Designing a minibinder for plant BOLA2

The target is BOLA2, a protein from flowering plants: MGVTKEQVESSLTSKLKPSHLEVTDTSGGCGASFVVEIVSEQFEGKRLLERHRLVNAALEEEMKEIHALSIKKAITPEQWKQQQESVEPKSEA

The starting binder is an 87-residue helical design: GNSEDEYKEIVEDLEKRFKRVKRIAEKSGSKKFEDVVPDLEELLEELKMALNSGDKEAREKELKQLIEMFADLLTEFFELIKKEKED

Here is the predicted structure of the unmutated complex.
């Protein structure tokens, strides 16, 4: 019935080669909407809008079927590491 | 009105939100906000161009995608403000 989480993960992995990737189906399993967290070296030197465009381009085929795609994070591995060092451990509130 | 009128109202609301973001970024003086303002401005220009497109079906899909990207950037902007206030 719709795009699967695995299809989204496969396309993002293939095209952006992320070091960290989380994809969540926010449509109750219908494949109509997804939220993405992605960490990739390919975002190096790119502004937020360009990073979001890269994600959308990687999912060009899937976007024909998806009603909504939200990008929660689109950062580099260095930015990811800095976030870990700049704040208290995220696993403990 | 029709769906065109509804999208025009949405874009006008997004422009008001952009002006608010711009004012906040200017008062903050933080370099972390420097990139968000021009990114949102670029999206607004694309939204306005899409509103004036002659192909209604392609226009509506493009408008929805651009609105979602705008909302995502707004969310990231306000998260940056939140973290900066917790310094």
């Amino acid at each position: 019935m719709g795009v699967t989480k695995e299809q989204v993960e496969s396309s993002l992995t293939s095209k952006l080669k992320p070091s960290h990737l989380e994809v969540t189906d926010t449509s109750g399993g219908c494949g109509a909407s997804f939220v993405v967290e992605i960490v990739s070296e390919q975002f190096e030197g790119k502004r937020l809008l360009e990073r979001h465009r890269l994600v959308n381009a990687a999912l060009e085929e899937e976007m024909k079927e998806i009603h909504a795609l939200s990008i929660k994070k689109a950062i580099t591995p260095e930015q990811w590491k800095q976030q870990q060092e700049s704040v208290e451990p995220k696993s403990e509130a | 009105g029709n769906s065109e009128d509804e999208y025009k109202e949405i874009v006008e609301d997004l422009e008001k939100r952009f002006k608010r973001v711009k004012r906040i970024a200017e008062k903050s003086g933080s370099k972390k906000f420097e990139d968000v303002v021009p990114d949102l401005e670029e999206l607004l220009e694309e939204l306005k161009m899409a509103l004036n497109s002659g192909d209604k079906e392609a226009r509506e899909k493009e408008l929805k995608q651009l609105i979602e990207m705008f909302a995502d950037l707004l969310t990231e902007f306000f998260e940056l403000i939140k973290k900066e206030k917790e310094d």

The site combines a helical patch of the target (L48, L49, H52, R53, N56), the loop residue R47, a stretch from M63 to H67, and a strand from A68 to I71. The binder's second helix faces R47, L49 and R53, while its third runs past M63, the strand, H52 and L48. All structures and outcomes here are computational predictions, and none comes from an assay. Each design is compared with the parent sequence, meaning the best one so far.

1. Is L43P+E46Q+L73Q+E76F tolerated without loss of affinity? No, predicted affinity falls sharply, and no reliable pose emerges. In the parent, binder L43 and L73 rest against target L49 and H52, E46 pairs with target R53, and E76 touches target L48. Proline probably disrupts the second helix, while the glutamines remove a charge and a hydrophobic contact.

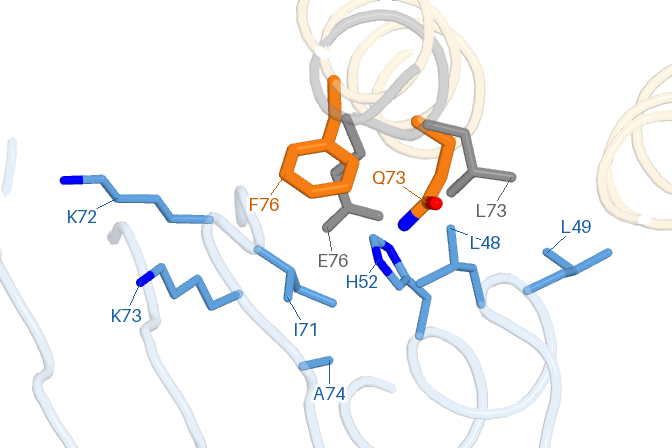
L73Q and E76F on the parent's pose near target L48, L49 and H52, with old side chains gray, new ones orange and target residues blue. Here and below, any dashes link polar atoms that lie close in one sampled model; the description keeps to bonds found in a majority of the models.

2. Does E42K+L43F+E76K make a better or a worse binder? A much worse one, by prediction, with no dependable placement. Binder E42 forms a salt bridge with target R53, so lysine there may turn attraction into repulsion. Phenylalanine could also crowd target L49.

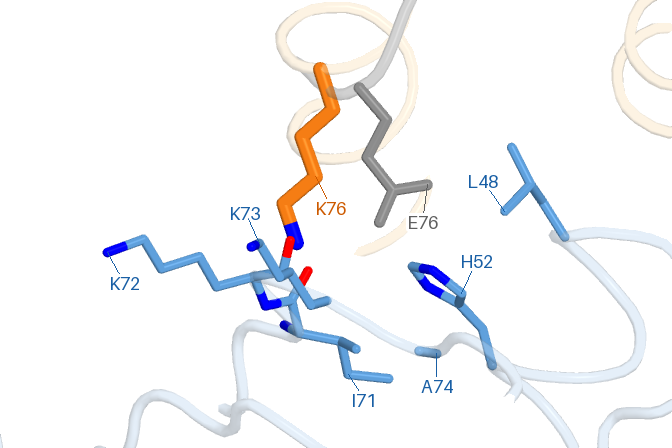
E76K on the parent's pose, near target L48, H52 and I71.

3. After D35W, does the binder hold the target more or less tightly? Apparently neither; predicted binding looks unchanged. Binder D35 only grazes target R47, and tryptophan finds no lasting partner. The pose shifts, with binder D39 and E42 losing contacts to target L49 while E42 gains a salt bridge to R47. These changes may roughly cancel.

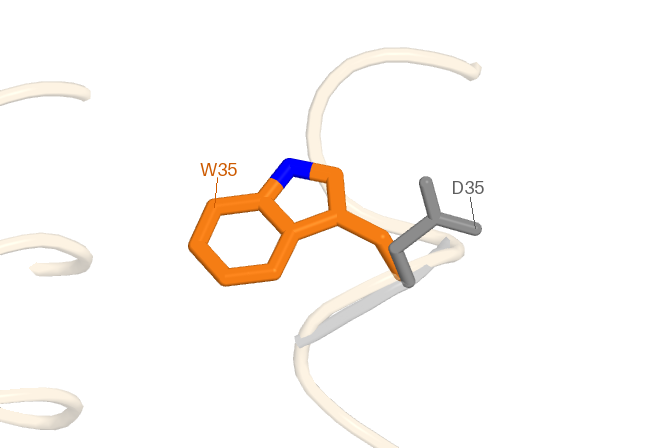
D35W, with the old binder laid onto the new pose and no target residue close enough to draw.

4. Is the E46K+D72S+L73F variant a weaker or stronger partner? Far weaker, the prediction suggests, and its position is uncertain. Lysine replaces an acid that pairs with target R53. Serine may be too short to preserve binder D72's hydrogen bonds to target S70 and the I71 backbone, and phenylalanine adds bulk beside target H52.

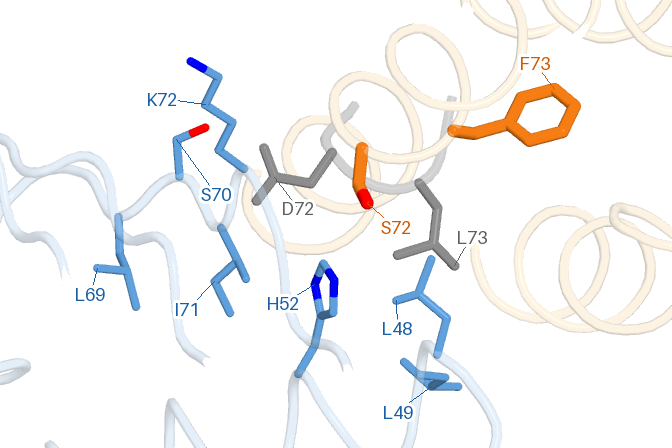
D72S and L73F near target H52, S70 and I71.

5. Is P38W+D39Y+E68N going to bind worse? Yes, it is predicted to be far worse, without a convincing pose. Binder P38 leans on target R47 and E68 on target L69. The likeliest loss is at binder D39, which both pairs with target R47 and hydrogen-bonds to the L49 backbone, a double role tyrosine is poorly suited to fill.

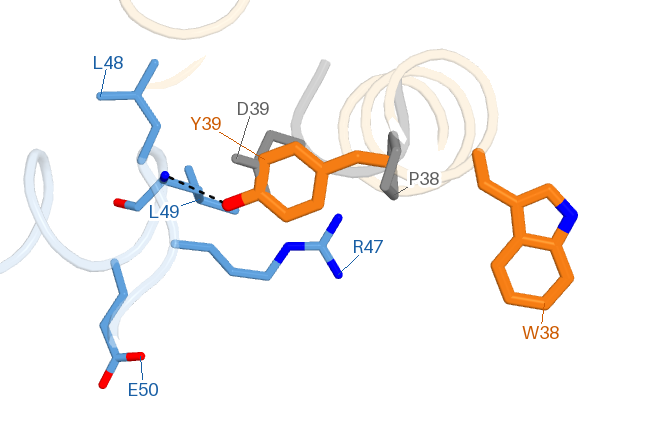
D39Y and P38W near target R47, L48 and L49.

6. Were the binder to carry D35E+D39Q+K61L+E76V, how would it fare? Likely worse than the parent sequence in the model, with no trustworthy pose. Glutamine lacks the charge binder D39 offers target R47, and leucine's side chain cannot replace K61's hydrogen bond to the target M63 backbone. Either could contribute.

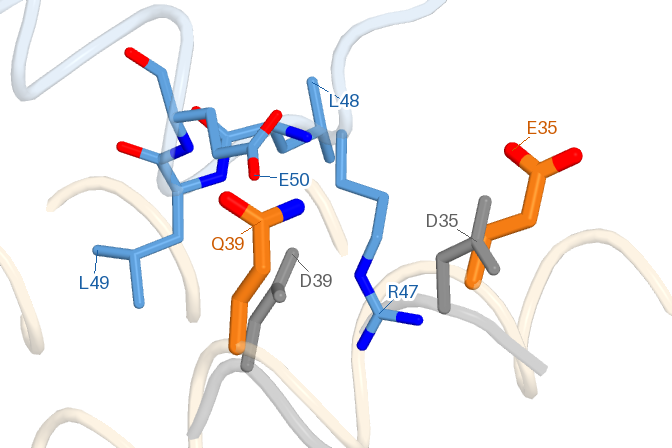
D39Q and D35E on the parent's pose, near target R47 and L49.

7. Is L73I tolerated without loss of affinity? Yes, and predicted affinity even improves. Binder L73 contacts target H52, whereas isoleucine reaches both H52 and L49, and binder M69 now settles against H52 too. The two side chains are the same size, so the branching pattern seems to be what suits this patch. L73I is carried forward.

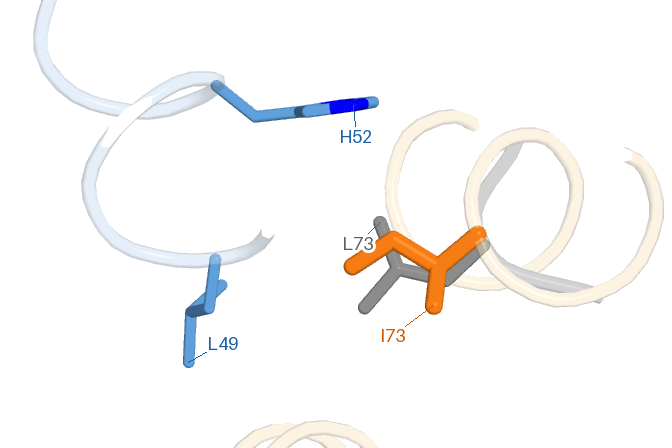
L73I beside target L49 and H52.

8. Does E42W+I73V+E76R+D87P make a better or a worse binder? The prediction is much worse, with no settled pose. Tryptophan gives up binder E42's salt bridge to target R53, and valine trims the contact at position 73. Arginine replaces E76, which in this parent hydrogen-bonds to target H52. The individual costs cannot be separated.

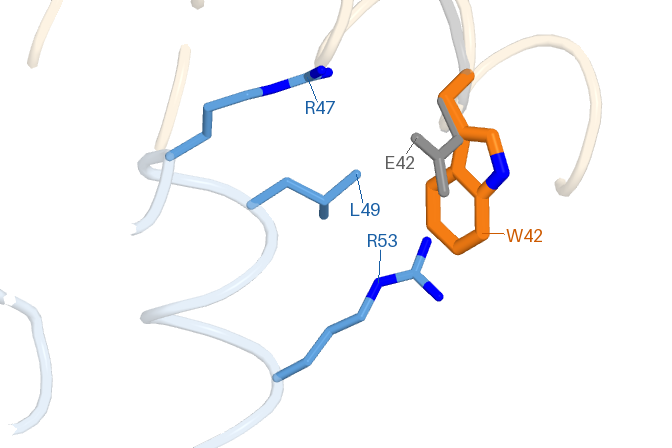
E42W on the parent's pose, near target R47, L49 and R53.

9. After I73V alone, is binding tighter or looser? Looser, according to the model. Valine keeps target H52 and touches L48, but loses L49. It branches like isoleucine and is one carbon shorter, suggesting that this position needs reach as well as shape.

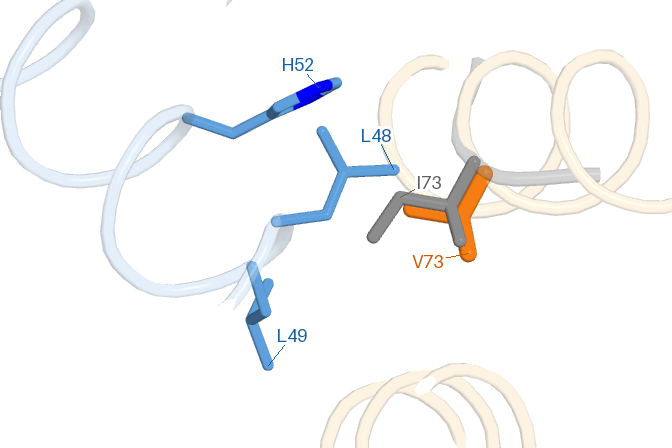
I73V beside target L48, L49 and H52.

10. Is the D39Y+M69Y+E76K+K83E variant a weaker or stronger partner? It is computed to be far weaker and cannot be placed reliably. Binder D39's salt bridge and backbone hydrogen bonds are again at stake. A rigid tyrosine may also fit poorly where flexible M69 lies against target L49 and H52.

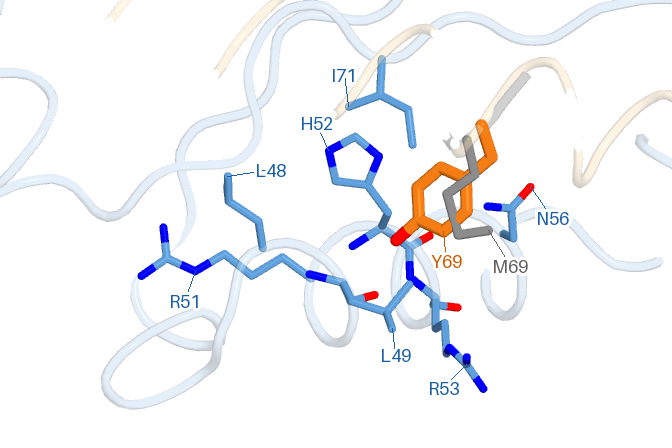
M69Y on the parent's pose, near target L49, H52 and N56.

11. Is E12K going to bind worse? No, about equally in the prediction. Position 12 lies on the binder's first helix, and neither side chain makes lasting contact with the target, which probably explains why reversing the charge matters so little.

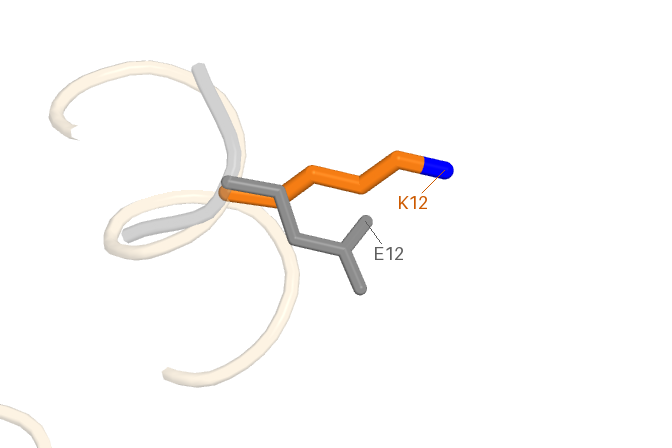
E12K, with no target residue close enough to draw.

12. How would a binder carrying E42N+L43M+K61R fare? It is expected to trail the parent sequence. Methionine keeps the contact with target L49, but asparagine loses both of binder E42's partners, L49 and R53. Arginine drops the hydrogen bond to target M63 and only brushes target K64. Binder D39 also loses some contacts, so the interface appears to loosen at both ends.

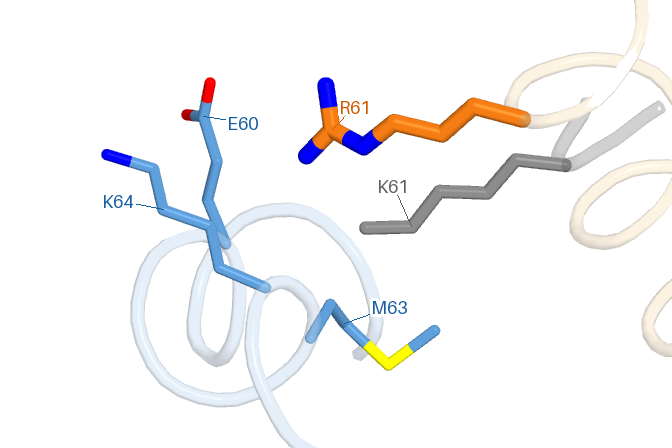
K61R near target M63 and K64.

13. Is E68I tolerated without loss of affinity? Yes, and the modelled affinity rises. In this parent, binder E68 hardly meets target L69 and S70, while isoleucine sits against target A68 and S70. A compact hydrophobic group seems to cover this strand better than a flexible acid. E68I joins the parent sequence.

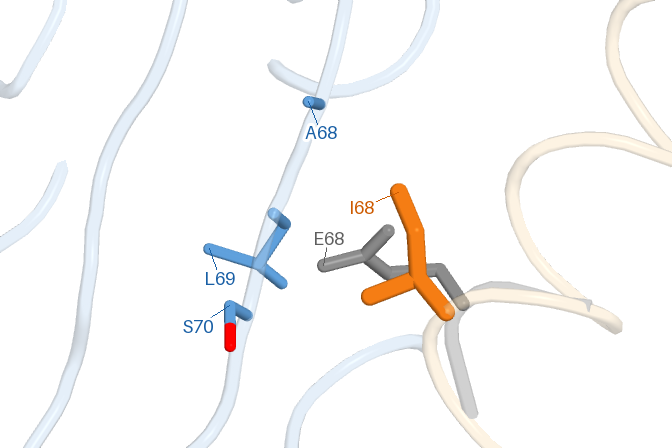
E68I beside target A68, L69 and S70.

14. Does D39E+E42F+D72L make a better or a worse binder? Much worse, as computed, with no credible pose. Phenylalanine cannot form a salt bridge with target R53, nor can leucine's side chain hydrogen-bond to target S70 or I71. D39E keeps its charge, though the extra length may spoil the fit to the target L49 backbone.

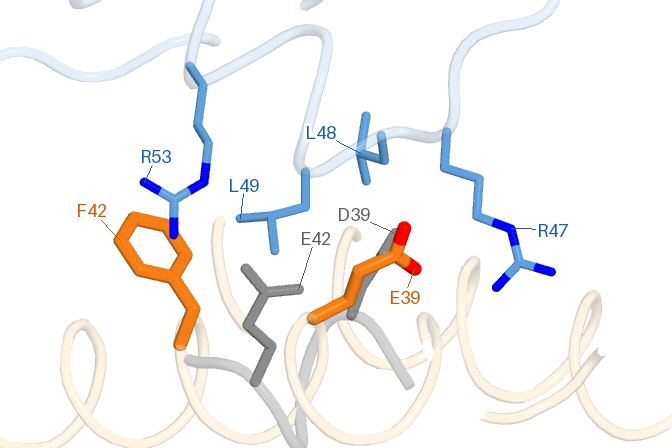
D39E and E42F near target R47, L49 and R53.

15. After V36L+P38E+Q65K, is binding tighter or looser? Tighter, the prediction suggests. Leucine rests on target L48, which valine only skims, and glutamate adds a salt bridge to target R47. Lysine keeps target M63 but gives up a hydrogen bond to the target L69 backbone. Binder I73 and E76 also lose their contacts with target H52, and D72 its packing against I71. The gains presumably outweigh these losses, though no one mutation can be credited. All three are kept.

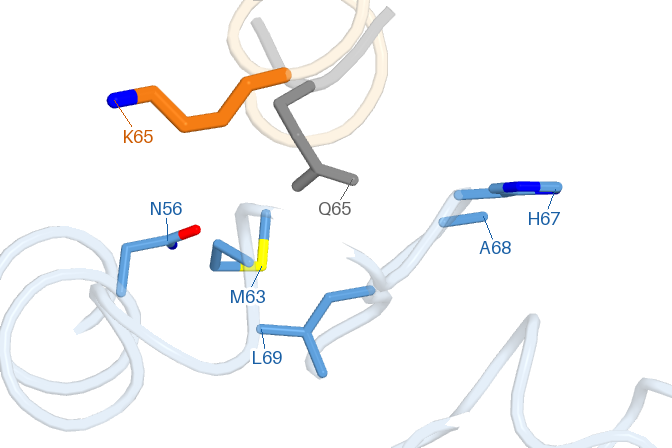
Q65K near target N56, M63 and L69.

16. Is the E26K variant a weaker or stronger partner? Apparently neither, in the model. This is another charge reversal on the binder's first helix, with no persistent target contact before or after.

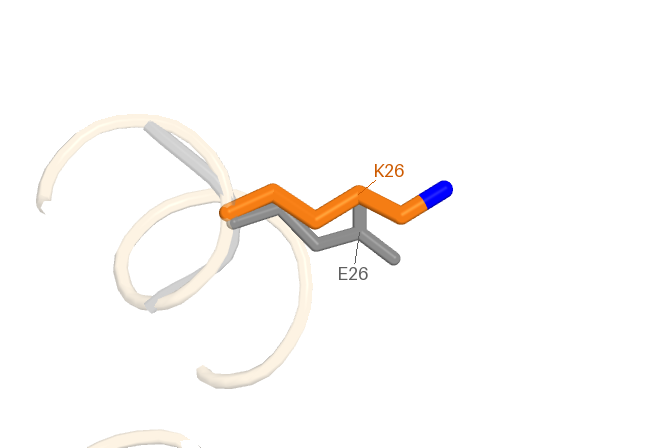
E26K, with no target residue close enough to draw.

17. Is F33L+K64R+A71V+D87Q going to bind worse? No, it is predicted to bind better. Binder K64 has no steady partner, but arginine lies against target H67 and hydrogen-bonds to its backbone. That is a plausible source of the gain, although the other three mutations, which make no stable target contact, could act through the fold. All four are kept.

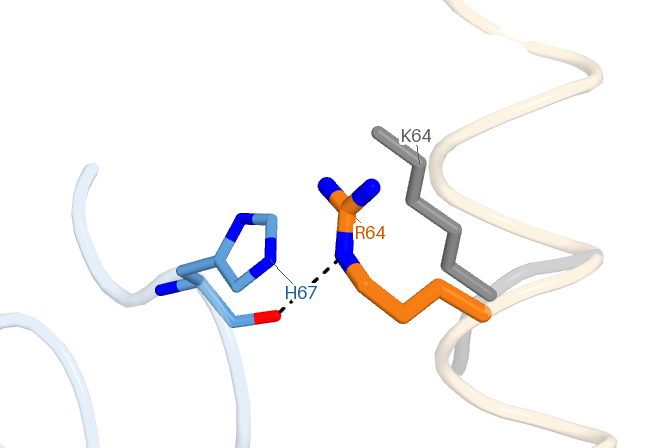
Binder mutation K64R beside target H67.

The best design carries F33L+V36L+P38E+K64R+Q65K+E68I+A71V+L73I+D87Q, and is predicted to bind far better than the start, with a confidently modelled interface: GNSEDEYKEIVEDLEKRFKRVKRIAEKSGSKKLEDLVEDLEELLEELKMALNSGDKEAREKELRKLIIMFVDILTEFFELIKKEKEQ

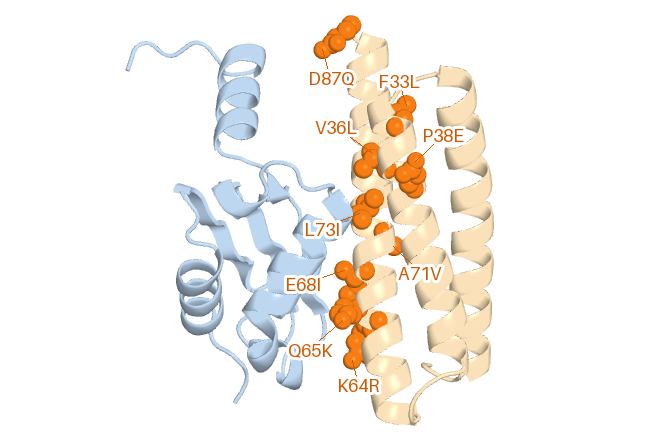
The final complex, with the target pale blue, the binder pale orange and side chains that differ from the start as orange spheres.

So what does BOLA2 want? The predictions favor acids on the binder's second helix, with E38 and D39 facing target R47, and E42 and E46 facing target R53. They also favor hydrophobic cover for target L48, L49 and H52, supplied by binder L36, L43, M69 and I73. Single mutations give the clearest evidence: isoleucine is preferred over leucine or valine at position 73, and over glutamate at position 68, opposite the target's strand.

Along the third helix, the favored design uses D72 to hydrogen-bond with target S70 and I71. Long basic side chains, K61 and R64, reach the target backbone at M63, K64 and H67, while binder K65 lies against target N56 and M63.

The predictions discourage replacing binder D39, E42, E46, D72 or E76, or putting proline or aromatic rings at position 43, although those changes were only tried in combinations. Charge reversals at the first-helix positions 12 and 26 appear to offer nothing.